The target is a cupin protein, or possibly one domain of it: MKVNVDDISGTLVKDNETYVVFDNTTLNKLILSKTILYPEKSTTGHKHPGQEEIYHFVHGHGTIEVDALTQEVSPGSIVLINDGAFHRVHNVSSYENLVFVCIFDGKRDH

The starting binder is a nanobody: DVQLQASGGGSVQAGGSLRLSCVASQNITKFQLTGWYRQVPGSQRERVALINGDKIIYAGSVEGRFTISRDNAKNSIYLQMNNLKPEDSAVYYCRAINFDDYWGQGTQVTVSS

Here is the predicted structure of the unmutated complex.
């Protein structure tokens, strides 16, 4: 199955004032997710015990916190998040969305 | 920049039907999500019917009564609303999402008892 970052297919799992999130759960062990983070918004910040994540930024500019480290992100940035590491994404733009895809192991509730 | 133009609203009696149209200024096949939301004054916008890739999602309150469709050749998204109820009265907004999030200007639907 091939998808594009324009449309990863899957299920709309979040749709609020902060962001829109889609999950493609076609695979058994990995979830492909896409987040559209609105201007000047931030994700909540989470730890996911037992899960590793890959973030791939495809549109916009912002920052990501991974534990104590904050780094700038832009299209083409790939960030590896170890099991249990805190992570939070900030959209620093006042006018454009920050869009990224995530790949994480296991299921959202596992 | 993408512009969405919503139309087809109006006044009908309960049990009646309306068909909403939303025309995009660009190719709608570039959007992962297209669809319809509605809002009554003083409330948050709520989802009505969405096309997400090949999947269609309806709000429980409209399932079986409303049908969303799209015509890629006309860059248009439609909402067929049957068996309308007074609680369906709202401003209906079309939406299209890819990397950017676009909203139509809204079209008023008023359903009288």
């Amino acid at each position: 199955m091939k998808v594009n970052v324009d449309d990863i297919s899957g299920t709309l799992v979040k749709d609020n004032e902060t962001y829109v999130v889609f999950d493609n759960t076609t695979l058994n062990k990995l979830i492909l997710s896409k987040t559209i983070l609105y201007p000047e918004k931030s994700t909540t910040g989470h730890k996911h015990p037992g899960q590793e994540e890959i973030y791939h930024f495809v549109h916009g500019h912002g920052t990501i916190e991974v534990d104590a480290l904050t780094q700038e992100v832009s299209p083409g940035s790939i960030v590896l998040i170890n099991d249990g590491a805190f992570h939070r994404v900030h959209n620093v733009s006042s006018y454009e969305n920050l869009v990224f895809v995530c790949i994480f192991d296991g299921k959202r509730d596992h | 920049d993408v512009q969405l133009q919503a139309s087809g609203g109006g006044s009908v009696q309960a049990g009646g039907s309306l068909r909403l149209s939303c025309v995009a200024s660009q190719n709608i096949t570039k959007f992962q999500l297209t669809g319809w939301y509605r809002q009554v004054p003083g409330s948050q916008r709520e989802r009505v019917a969405l096309i997400n890739g090949d999947k269609i999602i309806y709000a429980g309150s409209v399932e079986g009564r409303f049908t969303i469709s799209r015509d890629n050749a006309k860059n248009s998204i439609y909402l067929q609303m049957n068996n309308l109820k007074p609680e369906d009265s709202a401003v209906y907004y079309c939406r299209a999402i890819n990397f950017d999030d676009y909203w139509g200007q809204g079209t008023q639907v008023t359903v009288s008892s």

The site combines target strands, including L12, D15, V20, F22, K34, I36, V58, H59 and V99, with loop residues such as V5 to G10, Y38 and N97. The nanobody meets it mainly through Q32 and L33 in CDR1, N52 in CDR2, R95, I97, F99 and D101 in CDR3, and Y37 in the framework. Numbering runs sequentially along each chain and follows no antibody scheme.

All structures and outcomes here are computer predictions, and no binding has been measured. Each step mutates the reference, meaning the best design so far, and is compared with it. Residues belong to the nanobody unless marked as the target's.

## Step 1

What does L33G + D101Y do to the starting design?

Predicted affinity is about the same, so the reference stays. Glycine gives up L33's contacts with target L12 and F22. Y101 loses the aspartate's hydrogen bond to target Y38 but rests against that ring and target P39 and N97. Elsewhere, Q32 loses two backbone hydrogen bonds while Q44, N52 and I57 gain contacts, so gains and losses may cancel.

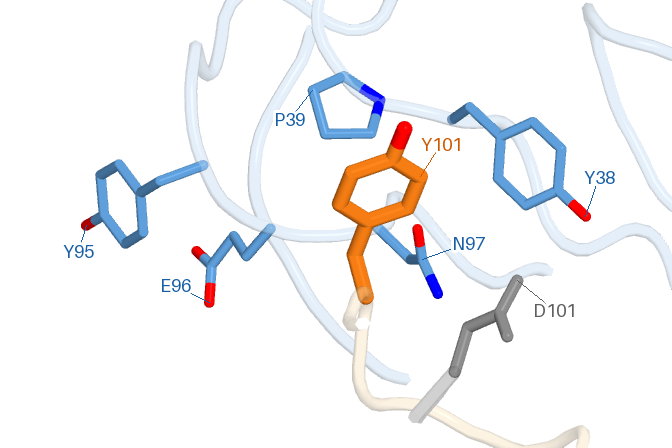
D101Y near target Y38, P39 and N97, with the old binder laid onto the new pose (old side chain gray, new one orange, target residues blue). Here and below, any dashes link polar atoms that lie close in one sampled model; some don't hold up in repeat predictions, and the text doesn't count them.

## Step 2

How does T34I + N52D compare?

It is predicted to bind worse. Position 34 has no steady target contact either way. Residue 52 stays against target F22, but its hydrogen bond moves from the backbone of target G10 to that of L12. Aspartate lacks asparagine's side-chain donor and adds charge beside an aromatic ring, which may be costly, though T34I could act indirectly.

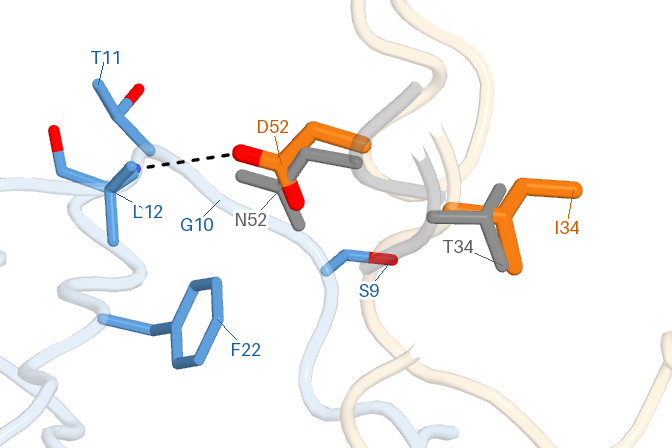
N52D and T34I, with target G10, L12 and F22.

## Step 3

What follows from L50R + F99W?

The pair is expected to reduce affinity sharply, and the model cannot place the binder reliably. In the reference, F99 nestles among target V5, V58, H59 and V99, while L50 only grazes target L12. Tryptophan may be too bulky for that largely nonpolar patch, or arginine may be unwelcome near a leucine.

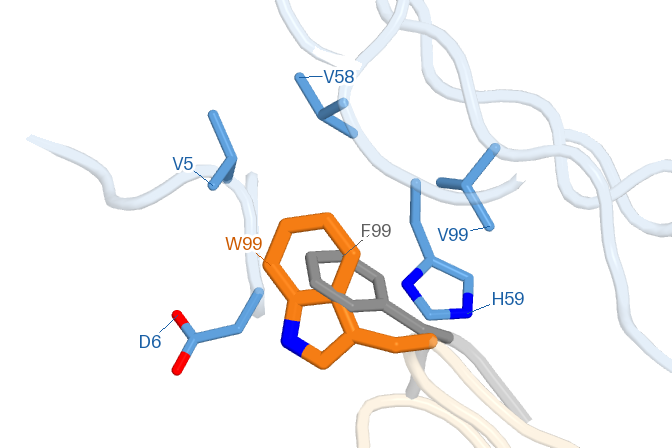
F99W with target V5, V58, H59 and V99.

## Step 4

What is the effect of L33F + F99M?

The variant is predicted to bind worse, and its pose is uncertain. Both side chains stay hydrophobic but change shape. Phenylalanine may crowd target L12 and F22, while flexible methionine may fill F99's place less well than a flat ring.

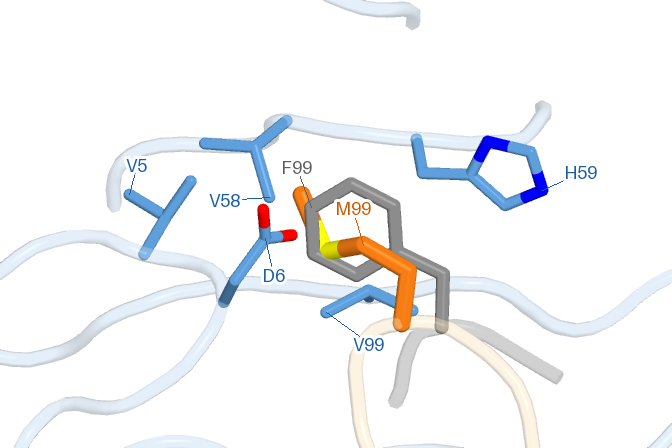
F99M with target V5, V58, H59 and V99.

## Step 5

How does Q32N + K55Q + D100G fare?

Predicted affinity falls steeply, with no dependable pose. K55 and D100 only brush the target, whereas Q32 lies against target D7 and F22 and hydrogen-bonds to target K34 and the backbone of I8 and S9. Asparagine, one carbon shorter, may not reach these partners, although G100 could also loosen CDR3.

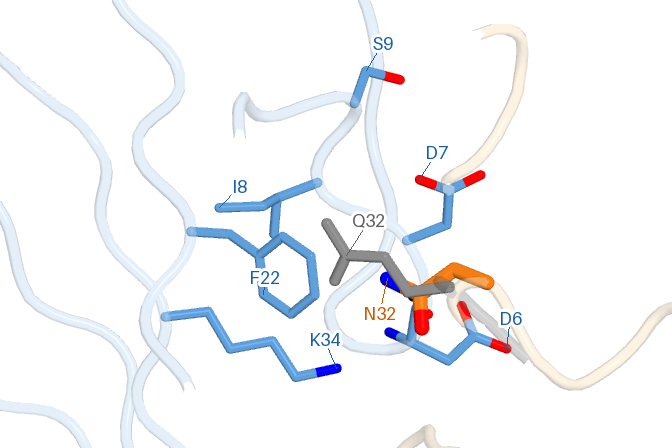
Q32N with target D7, I8, S9, F22 and K34.

## Step 6

What happens with L50K + I57N + F99Y?

These mutations are expected to reduce affinity, and the binder's placement is unresolved. L50 and I57, both in CDR2, have little or no target contact in the reference. Tyrosine adds a hydroxyl to the ring that sits among the target's valines, but the two polar CDR2 substitutions could matter as much.

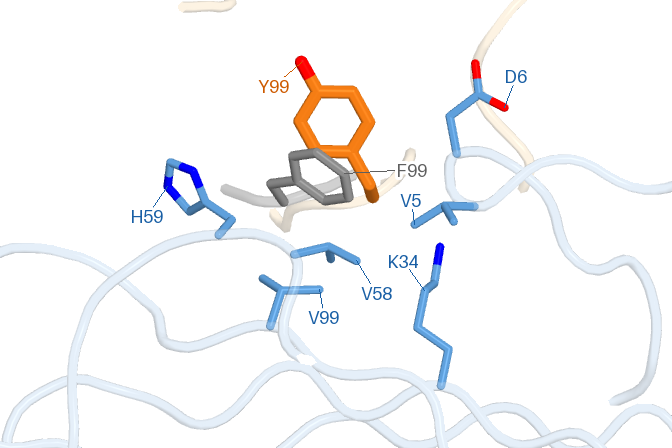
F99Y with target V5, K34, V58, H59 and V99.

## Step 7

What does L33F + D100A do?

It is predicted to bind much worse, without a trustworthy pose. D100 only skims target H59 and N97, while L33 lies directly against target L12 and F22. Since both variants carrying F33 lose ground, crowding there is a reasonable inference, though neither tests it alone.

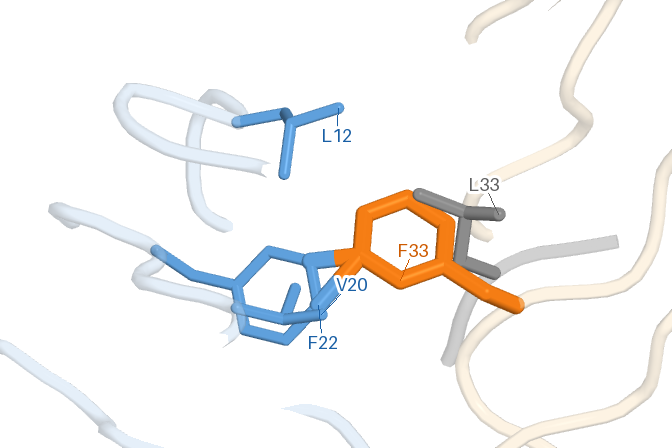
L33F with target L12, V20 and F22.

## Step 8

How does K30R + Q32Y compare?

A large drop in affinity is predicted, and the model settles on no clear arrangement. K30R keeps a positive charge in CDR1, at the edge of contact with target D6. Q32Y is the more drastic change, replacing a slender amide with a ring that probably cannot reproduce its hydrogen bonds to the target loop.

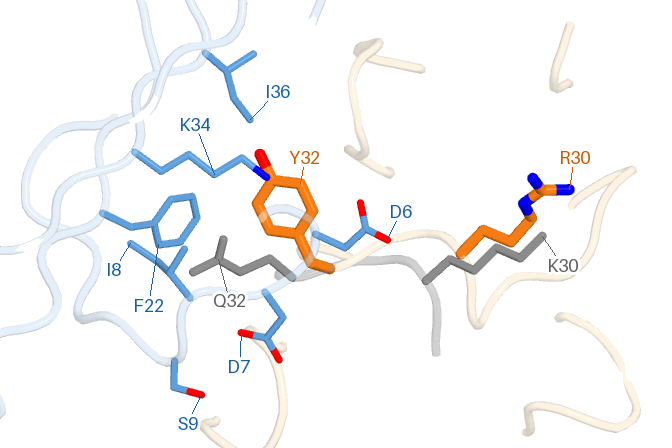
Q32Y and K30R, with target D6, D7, I8, S9, F22 and K34.

## Step 9

What comes of Q32F + D101R?

This design is predicted to bind far worse and cannot be positioned with confidence. The phenylalanine side chain can form none of Q32's hydrogen bonds. Arginine reverses the charge of D101, which hydrogen-bonds to target Y38, and brings another positive group near R95. Either change could be responsible.

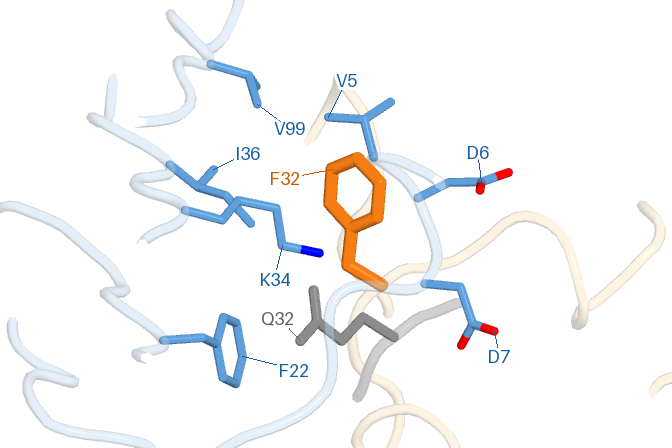
Q32F with target D7, F22 and K34.

## Step 10

What is predicted for L33H + I57L?

The pair is expected to reduce affinity greatly, leaving the pose in doubt. I57L is a mild swap at a position with no steady target contact in the reference. Histidine puts a polar ring where L33 meets target L12 and F22, adding to the suspicion that rings fit poorly here.

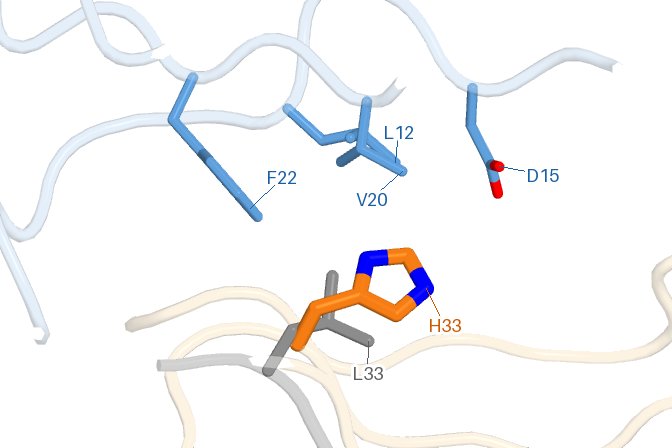
L33H with target L12, D15, V20 and F22.

## Step 11

How does L50S + R95S + F99L perform?

It is predicted to bind much worse, with no reliable pose. Serine cannot replace R95's salt bridge to target D15 and is probably too short for its hydrogen bond to target Y38. Leucine offers less surface than F99, and L50 shrinks as well, so the loss cannot be assigned to one position.

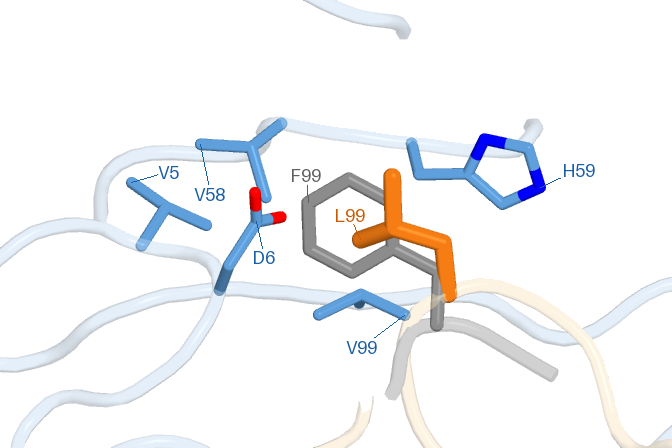
F99L with target V5, V58, H59 and V99.

## Step 12

What does L33A + F99N change?

Expected affinity is essentially unchanged, and the reference stays. A33 still meets target F22 but loses target L12. N99 keeps only target V99 of the ring's partners, yet hydrogen-bonds to target D6 and K34. Q44, N52 and I97 gain contacts while Q32 loses two backbone hydrogen bonds. Polar contacts may thus offset the missing ring, at least alongside A33.

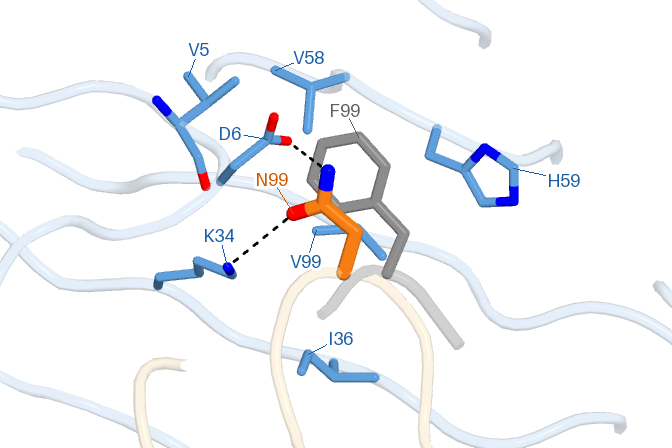
F99N with target V5, D6, K34, V58, H59 and V99.

## Step 13

What is the result of I28L + R95A?

The pair is expected to enhance affinity and becomes the reference. Position 28, in CDR1, has no steady target contact before or after. Alanine gives up R95's bonds to target D15 and Y38, and D101 also loses its hydrogen bond to target Y38. In exchange, N98 hydrogen-bonds to target K34 and the backbone of target D6, and I57 meets target L12. CDR3 may settle differently, but the contacts do not show which mutation helps.

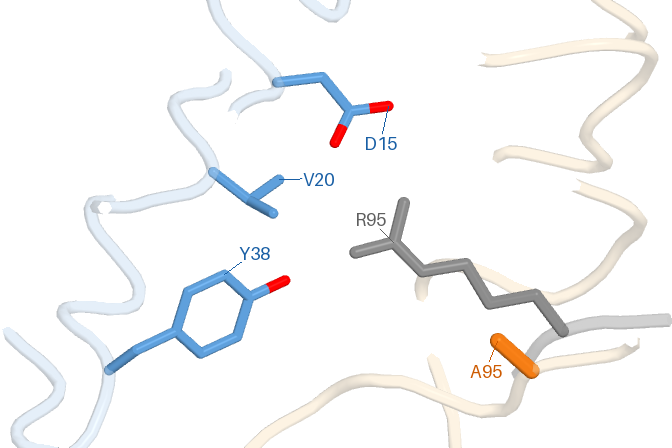
R95A with target D15, V20 and Y38.

## Step 14

With L28 and A95 in place, what does G53A + N98Y + F99S do?

Predicted affinity drops heavily, and the pose is unreliable. Tyrosine replaces the N98 amide that bonds to target D6 and K34, while serine removes the neighboring ring from the target's valines. Losing both together may leave CDR3 without a grip. G53A also adds a methyl group in CDR2, near target D7.

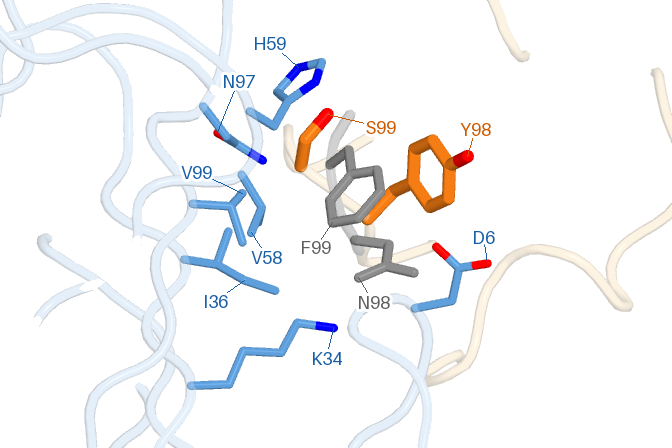
F99S and N98Y near target D6, K34, V58, H59 and V99, with the variant laid onto the earlier design's pose.

## Step 15

How does Q32W + I97V + F99N compare?

It is predicted to bind far worse, and no firm placement emerges. Tryptophan displaces the amide that here hydrogen-bonds to target D7, K34 and the I8 backbone, and valine shortens the side chain touching target I36. Because N99 is tolerated in step 12, Q32W is the likelier cause, though the background differs.

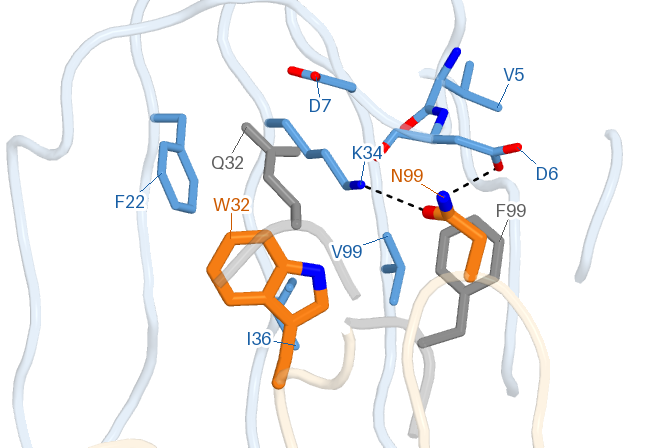
F99N and Q32W, with target D6, D7, F22, K34 and V99.

## Step 16

What happens with A95R + I97L + N98R?

This combination is expected to enhance affinity greatly and becomes the reference, retaining L28. The restored R95 again forms a salt bridge with target D15 and a hydrogen bond with target Y38, to which D101 also bonds again. L97 touches both target V20 and I36, where I97 met only I36. R98 trades asparagine's hydrogen bonds for a salt bridge to target D6, which K30 now contacts too.

A few contacts disappear, including L33's with target F22. Two arginines paired with target aspartates, plus a better-fitting hydrophobe, plausibly explain the gain, but their shares are unknown.

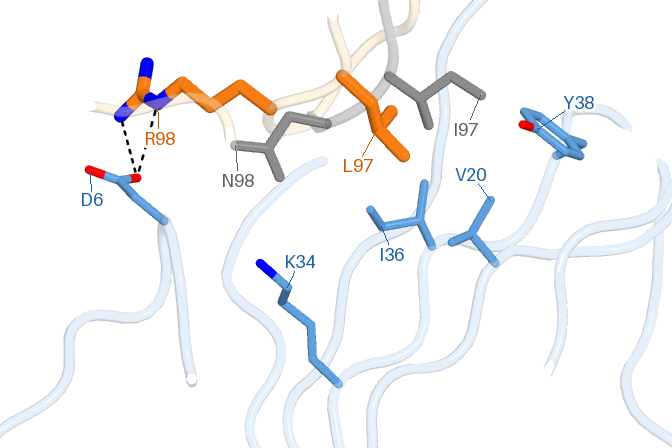
N98R and I97L, with target D6, V20, K34, I36 and Y38.

## Step 17

What does K30R + D100F do to this reference?

The variant is predicted to bind worse, so neither mutation is kept. R30 adds a salt bridge to target D6. F100 lies against target H59 and E96 but loses D100's hydrogen bond to H59, and D101 no longer rests against target Y38. An acid may suit this polar edge better than a ring, though the contacts do not settle the matter.

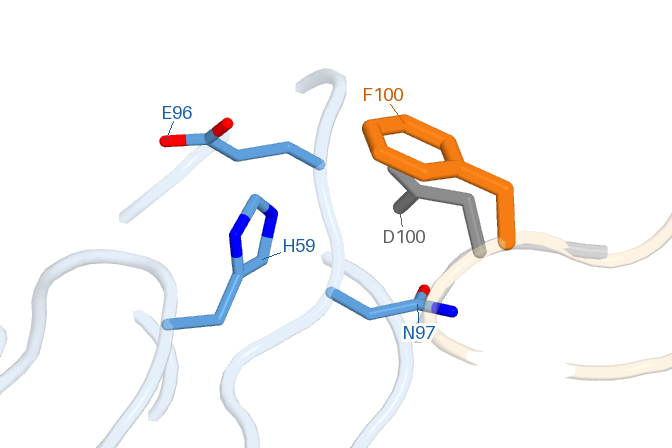
D100F with target H59, E96 and N97.

## The resulting design

The best design overall comes from step 16 and differs from the start by I28L + I97L + N98R: DVQLQASGGGSVQAGGSLRLSCVASQNLTKFQLTGWYRQVPGSQRERVALINGDKIIYAGSVEGRFTISRDNAKNSIYLQMNNLKPEDSAVYYCRALRFDDYWGQGTQVTVSS

It is predicted to bind far better than the starting nanobody, with a confidently modelled interface.

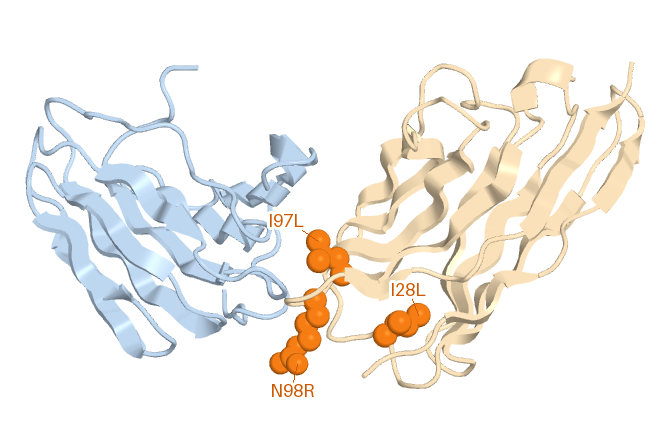
The final complex, with the target pale blue, the binder pale orange and side chains that differ from the start as orange spheres.

## What this target wants

The predictions favor a CDR3 that combines charge with hydrophobic fit: R95 and R98 for target D15 and D6, L97 against target V20 and I36, and F99 among target V5, V58, H59 and V99. D100 and D101 supply hydrogen bonds to target H59 and Y38. There is some latitude, since A95 appears in an improved design and N99 in one with unchanged predicted affinity.

Outside CDR3, they favor neutral amides at Q32 and N52, which hydrogen-bond to the target's D7 to G10 loop while lying against target F22. Framework Y37 and Q44 add hydrogen bonds to target D15 and E17. Position 33 appears to accept leucine or something smaller.

The predictions argue against replacing Q32, placing a ring at 33, or introducing an acid at 52 or a ring at 100. Tryptophan, tyrosine, methionine, leucine and serine at 99 also occur only in poorer designs. Because every step combines mutations, these preferences remain inferences about individual residues.